The target is a DUF4178 domain-containing protein from Cyanophyceae, possibly one domain of a longer chain. Its site lies mainly on β-strands and mixes aromatic, aliphatic and charged side chains.

Target sequence: MAHSFLIEAGYWHVTGYWLKPNLAPILLEGGIKIDWKRANWFKLTTSLTCDDETRTEIIYQYRGNLNYEAKHYTYVAQHSLLGNIEGEGRLGQQSIIQYYWFIGTGSKHKGLDTYVCLDQNTYYLTSNILDGHSIKQTIEATLRR

The starting design, a helical minibinder of 73 residues: DDEEEERIEELREELIDLIISADDLDSPNVIEELRDTIEEFIKSANNGEGNPRFMDFAQAFLSLEEEELEEEQ

Modelled complex:
């Protein structure tokens, strides 16, 4: 099955929850914009607003290179809260799996995101930040176009 | 070598900042700045101790300019 998210340029609406240890789930909403200006090169911009006391805003931008034959991409990113990121992704049969790590800190945190295709206009995201043997935080969200 | 590792990390951060902040990756100014920095990073990393996925990304970028030159002919 051909994927639509990431692979096609466009805009996706995001609704979901930010889950942190010992806190009630925090509602989040926003969007993801995907651009393909050059063959095999994408830009993805995510803007999210959290329904917490400070109305936390998250902005992060990716630029990546997709190898269609290998069904694999590499990317770099900047996250407004988490800093610089390097990562890779794999295009599976029904999901996109994204693994990444943080640059320029003493942190050993890793991230693992899965985007599961529910239909051509709907994906379900789980995004997890891992700290050794622990899940530090999770985002679960629905992406709709 | 601690100084070399710090230099490699600085190059890495510089590359990410240039790549993300550029309006257009194939503009002449961005290509020139990125090329020099990427080539220095590749020389310094030389054995894959850095992230091999970032090296793949960097080499794909260097190939972008070559493809454009071939189309002009």

Every structure and outcome described here is computed, not measured. Substitutions are always in the binder, and each step modifies the running best. At first this is the starting design, which has no reliable placement on the target.

Step 1 makes R12→N/A22→I/F61→L/E68→D, the first two in helix 1 and the others in helix 3. The set is predicted to be neutral and is not kept. The binder's position remains uncertain, leaving no contacts to interpret.

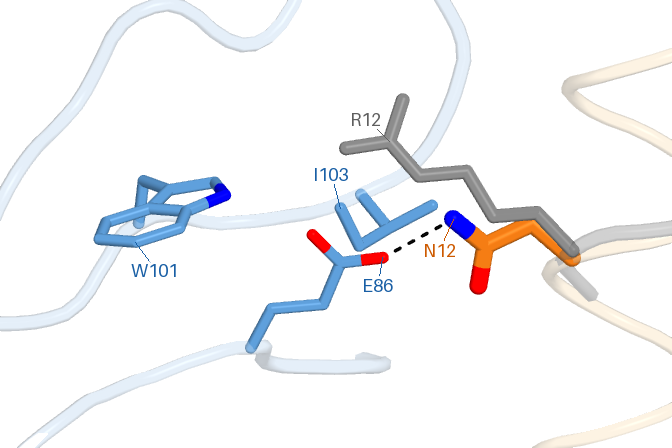
R12→N near target E86, W101 and I103, with the old side chain gray, the new one orange and target residues blue. These views use one predicted model apiece and draw its polar contacts as dashes; the description keeps to bonds found in a majority of the models.

Step 2 tries R12→N/I19→Y/R53→K on the same two helices. It is predicted to be deleterious, so the starting design stays. Neither version docks convincingly, and contacts cannot explain the difference.

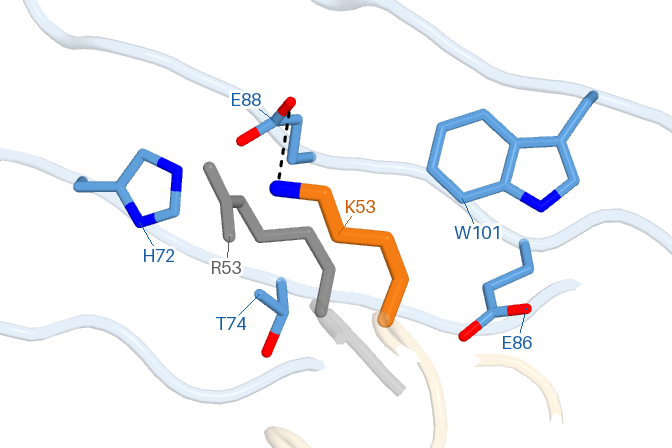
R53→K beside target T74, E86, E88 and W101.

Step 3 introduces R12→K/E13→N/M55→L, again in helices 1 and 3. The modelled interface improves, and this becomes the running best. The binder now has a defined position: its K12 forms a salt bridge with target E86 and rests against I103, while its N13 hydrogen-bonds to target N84. Binder L55 makes no lasting contact. The polar pairings plausibly anchor helix 1, although no substitution is tested alone.

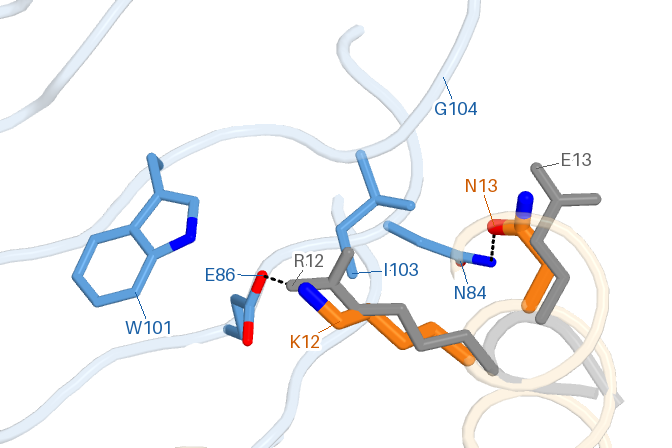
R12→K/E13→N with target N84, E86, W101 and I103.

Step 4 is I19→V/R53→K. Binder I19 lies against target R63 and V76, with a backbone hydrogen bond to R63, and binder R53 leans on target T74, E88 and W101. The pair is predicted to be neutral and is not retained. Valine preserves the isoleucine's contacts, while lysine gives up T74 and W101 but gains a salt bridge to E88, perhaps an even trade.

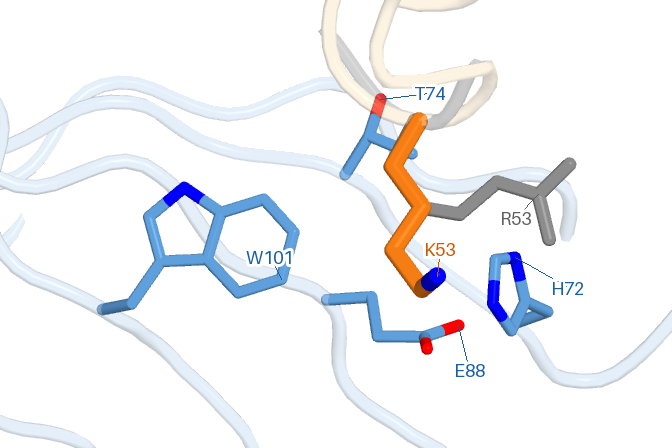
R53→K among target H72, T74, E88 and W101.

Step 5 applies I19→E/A22→Y/N51→L. Like I19, binder A22 has a backbone hydrogen bond to target R63. In helix 3, N51 hydrogen-bonds to target E86 and touches W101. The modelled interface deteriorates sharply, and the placement becomes uncertain. A charge beside nonpolar target V76, crowding by tyrosine or leucine's inability to replace the amide's hydrogen bond could each contribute.

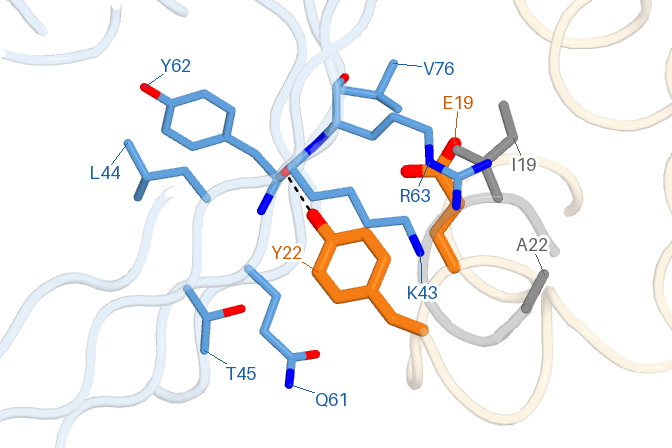
I19→E/A22→Y near target K43, Q61, R63 and V76.

Step 6 combines A22→F/R53→Y/F54→Y/F57→R. Besides revisiting the contacts with target R63 and E88, it alters two helix 3 rings: F54 meets target V76 and E86, and F57 covers target W41, R63, G64, T74, Y75 and V76. The combination is predicted to be deleterious, with no dependable pose. Arginine probably suits the phenylalanine's patch poorly, especially beside positive R63.

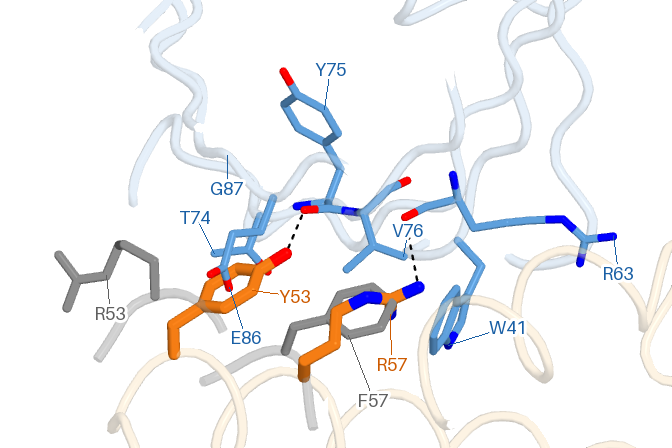
R53→Y/F57→R with target W41, R63, T74, V76 and E86.

Step 7 makes D23→Q/D24→Y/D26→Y at the end of helix 1 and in the following loop. Binder D23 grazes target K37 and R63, while D24 and D26 form salt bridges with target K37 and R38, respectively. The change is predicted to be strongly deleterious. No clear docking survives, possibly because so much negative charge is withdrawn from a basic patch.

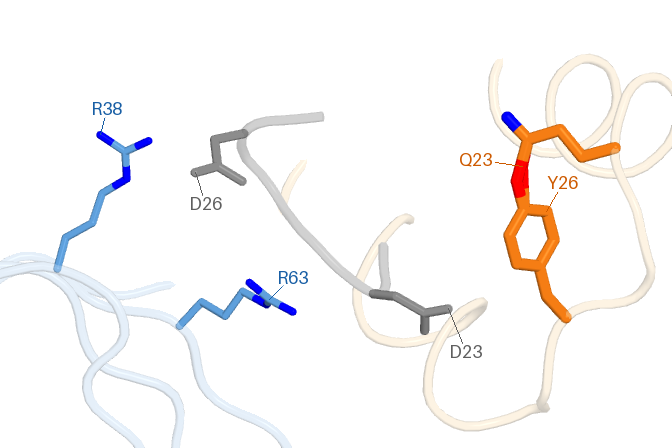
D23→Q/D26→Y, overlaid on the earlier pose, with target R38 and R63.

Step 8 tests I16→R/N51→D/F54→Y/L64→F. In helix 1, I16 touches target V76 and N84. In helix 3, N51 and F54 both meet target E86, and L64 contacts target R38 and W41. The modelled interface deteriorates and loses its defined arrangement. Arginine against V76 and aspartate facing acidic E86 are both plausible causes.

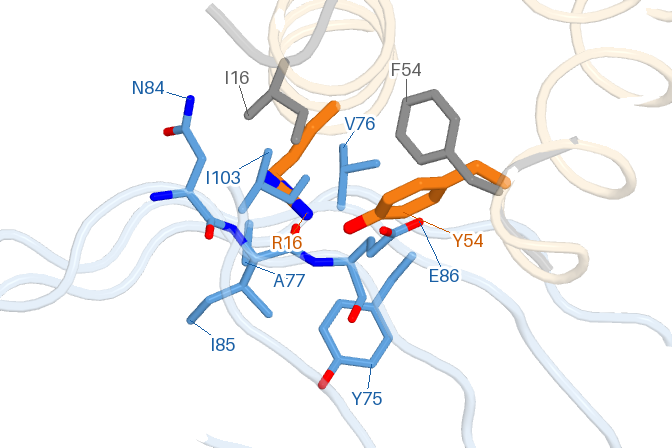
I16→R/F54→Y, overlaid on the earlier pose, with target V76, N84 and E86.

Step 9 is I19→E/D24→E/D26→S/F57→Y, replacing two residues that cover target V76 and the aspartates paired with target K37 and R38. It is predicted to be strongly deleterious, and the binder cannot be placed reliably. Both variants with E19 fare very poorly, suggesting that this position prefers a nonpolar side chain, though other substitutions accompany it each time.

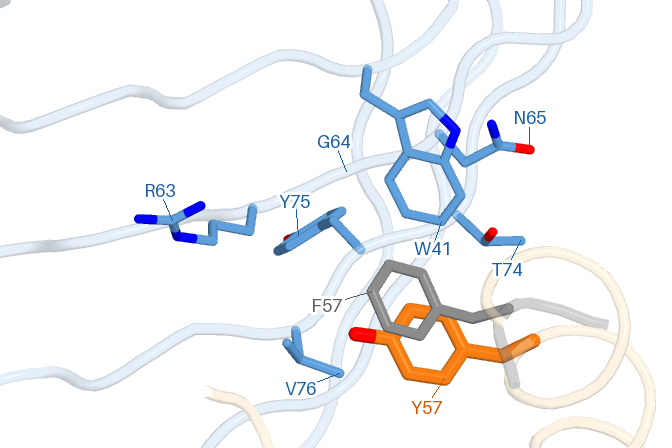
F57→Y, overlaid on the earlier pose, with target W41, R63, G64 and V76.

Step 10 brings in I16→W/D23→Q/L25→W/D26→E. Binder I16 sits on target V76 and N84, D23 and the loop residue L25 reach target R63, and D26 pairs with target R38. The modelled interface deteriorates, leaving no settled pose. The tryptophans may be too bulky for spaces that held aliphatic side chains.

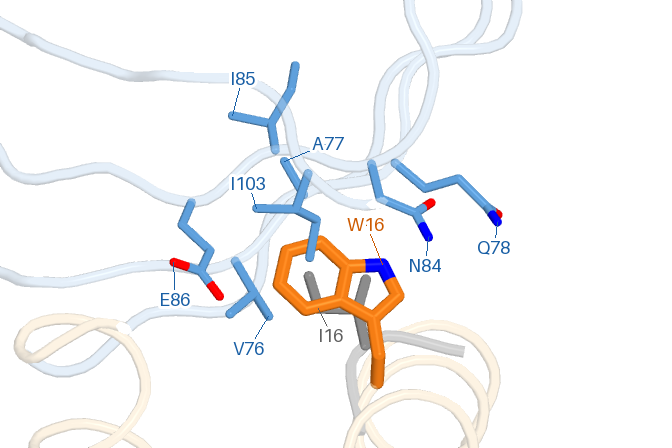
I16→W near target V76, Q78, N84 and I103.

Step 11 makes I20→N/F54→D. From helix 1, I20 spans target Q61, Y62, V76, A77 and Q78, while binder F54 meets target V76 and E86. The pair is predicted to be deleterious, and the docking becomes unclear. A likely reason is that both substitutions strip hydrophobic cover from V76, and the aspartate may also repel E86.

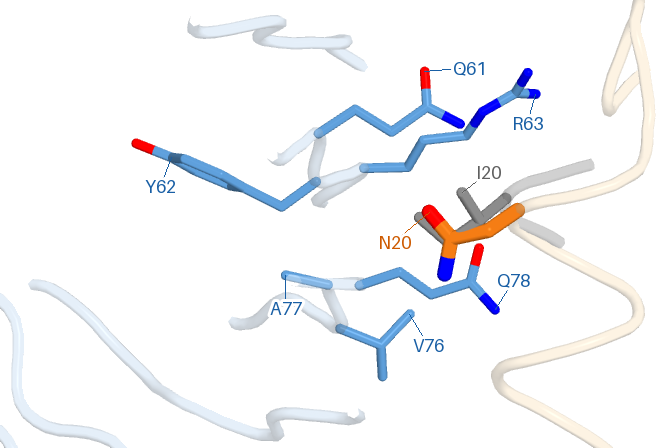
I20→N among target Q61, Y62, V76 and Q78.

Step 12 tries I20→V/D24→V/R53→H/F57→K. The old residues include the broad packers I20 and F57, both on target V76, and partners of target K37 and E88. The modelled interface deteriorates, with no trustworthy placement. As in step 6, a positive charge replaces the ring at binder position 57, which may be part of the problem.

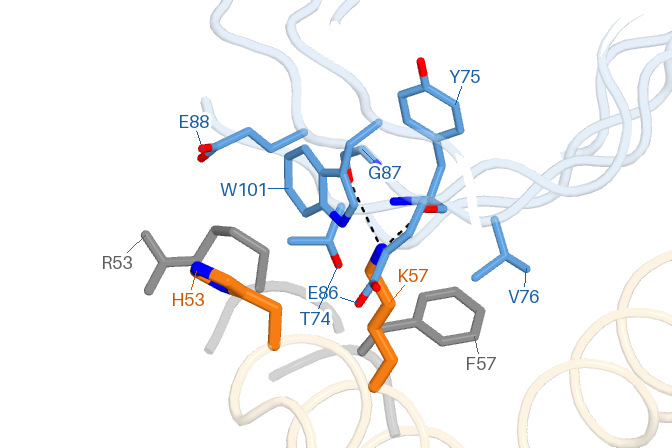
R53→H/F57→K with target T74, V76, E88 and W101.

Step 13 is E9→V/D26→N. In helix 1, E9 hydrogen-bonds to the backbone of target G104, and binder D26 pairs with target R38. The result is predicted to be neutral, so the step 3 design remains the running best. Valine now rests against G104, and asparagine holds R38 through a hydrogen bond. Binder I20 also gains target R63 and loses A77. Each lost interaction seems to find a replacement.

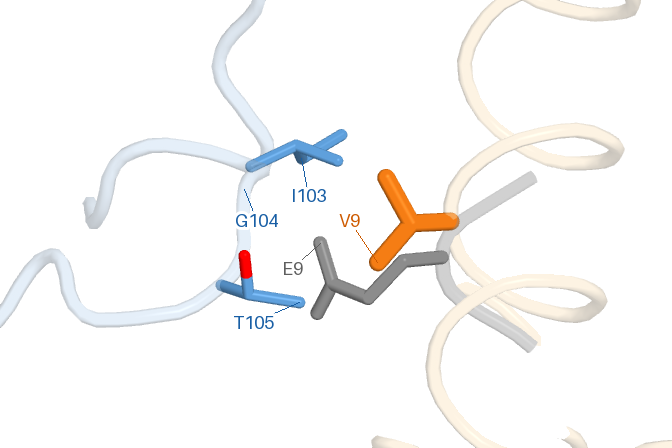
E9→V beside target I103, G104 and T105.

Step 14 applies K12→L/D17→F/A22→S/R53→E. Binder K12 pairs with target E86, D17 hydrogen-bonds to target Q78, A22 to target R63, and R53 lies against target E88. The set is predicted to be deleterious and yields no clear pose. Removing one positive charge and reversing another probably fits these target glutamates badly.

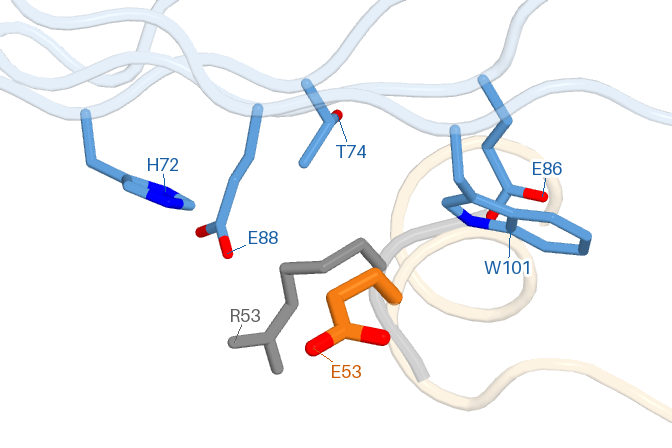
R53→E near target T74, E86, E88 and W101.

Step 15 makes K12→L/N13→V/D23→F, replacing the partners of target E86 and N84 and an aspartate close to target K37 and R63. The modelled interface deteriorates, and the binder's position is again unresolved. These nonpolar side chains cannot supply the salt bridge and hydrogen bond that appear in step 3, which may explain the loss.

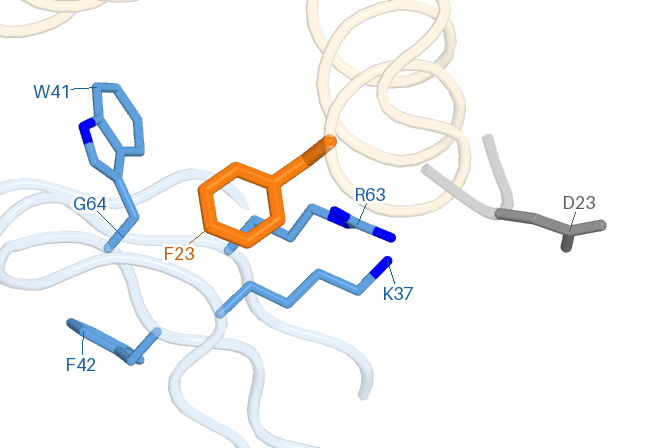
D23→F, overlaid on the earlier pose, with target K37, W41 and R63.

Step 16 tests E9→V/E67→A. Binder E9 hydrogen-bonds to target G104, whereas E67, in helix 3, has no persistent partner. The pair is predicted to be strongly beneficial and becomes the running best. V9 lies against target G104, and A67 only brushes target R38. Elsewhere, binder D23 gains salt bridges with target K37, K43 and R63, while A22 and L25 release R63 and K12 stops packing against target E86.

The new charge network may account for the gain. Since E9→V also appears in the neutral step 13, either E67→A or keeping D26 seems to matter, but the two cannot be separated.

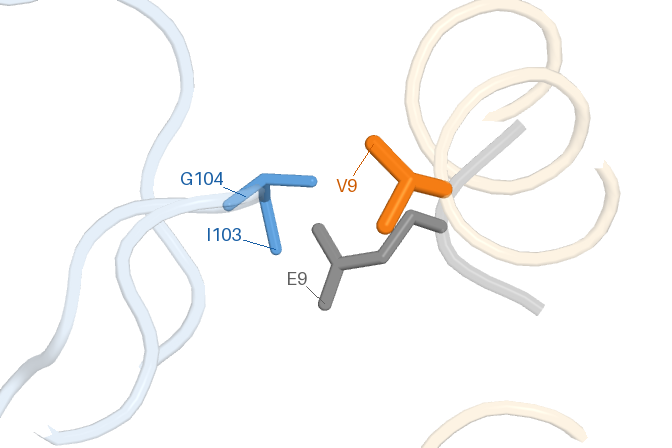
E9→V beside target I103 and G104.

Step 17 is G50→S/L64→F. The binder's loop residue G50 has no stable contact, and L64 touches target R38 and W41. The pair is predicted to be neutral and is not carried forward. Serine finds no steady partner, phenylalanine additionally reaches target K37, and binder I16 picks up target Q78. Extra contacts alone evidently need not improve a design.

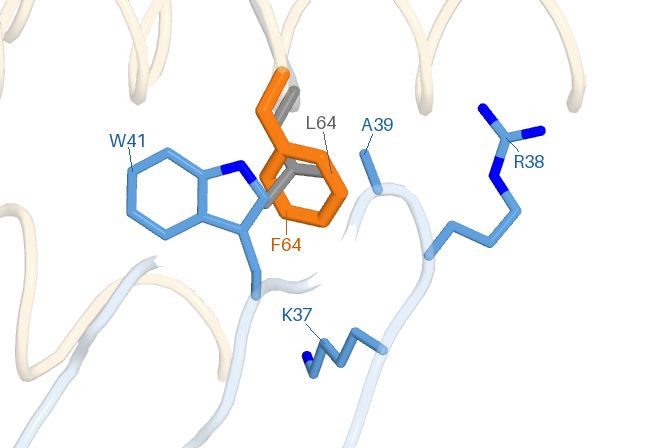
L64→F among target K37, R38 and W41.

Step 18 combines I16→V/S44→V/G50→S/A60→G. Binder I16 sits on target V76 and N84, and A60, in helix 3, on target W41. Neither S44, in helix 2, nor G50 consistently touches the target. The modelled interface improves, and the set is kept. V16 retains both partners, and S50 now hydrogen-bonds to target E86. G60 only skims W41, V44 has no steady contact, and binder I19 loses its backbone hydrogen bond to target R63. The serine's bond or the smaller V16 may help, but neither is isolated, and the same serine makes no such bond in step 17.

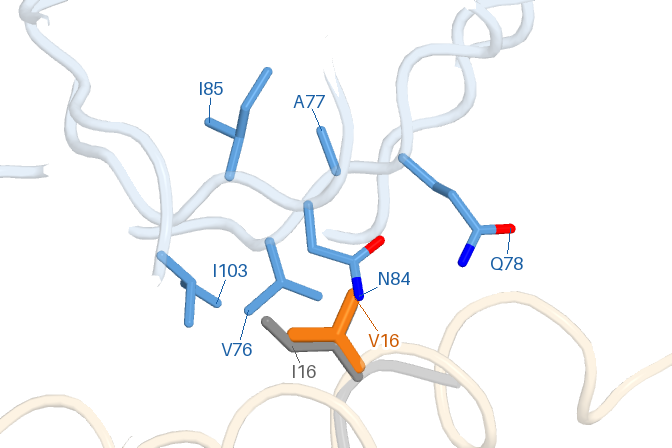
I16→V near target V76, Q78 and N84.

The best design overall carries the substitutions of steps 3, 16 and 18. It has a confidently modelled interface and is predicted to be far better than the start.

Its sequence: DDEEEERIVELKNELVDLIISADDLDSPNVIEELRDTIEEFIKVANNGESNPRFLDFAQGFLSLEEAELEEEQ

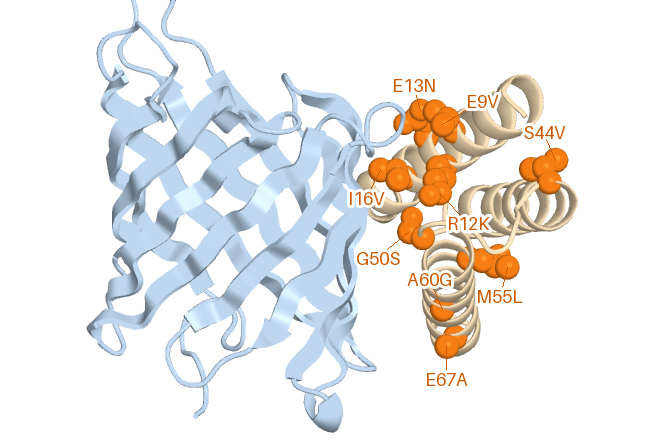
The whole final complex, with the target pale blue, the binder pale orange and side chains that differ from the start as orange spheres.

For this target, the predictions favor a hydrophobic center ringed by complementary polar groups. Aliphatic side chains at binder positions 16, 19 and 20 and phenylalanines at 54 and 57 surround target V76, while binder F61 and L64 extend the cover over target W41.

On the acidic side, they favor positive residues at binder positions 12 and 53, facing target E86 and E88. Nearby, binder N13, D17 and S50 supply hydrogen bonds to target N84, Q78 and E86, and binder V9 rests on target G104. On the basic side, they favor carboxylates: binder D23 engages target K37, K43 and R63, and binder E68 and E71 pair with target K37 and R38.

The warnings are inferred from combined substitutions. The predictions disfavor charged or strongly polar residues in the hydrophobic center, very bulky ones at binder positions 16 and 22, and nonpolar or oppositely charged replacements for the residues that face the target's charged patches.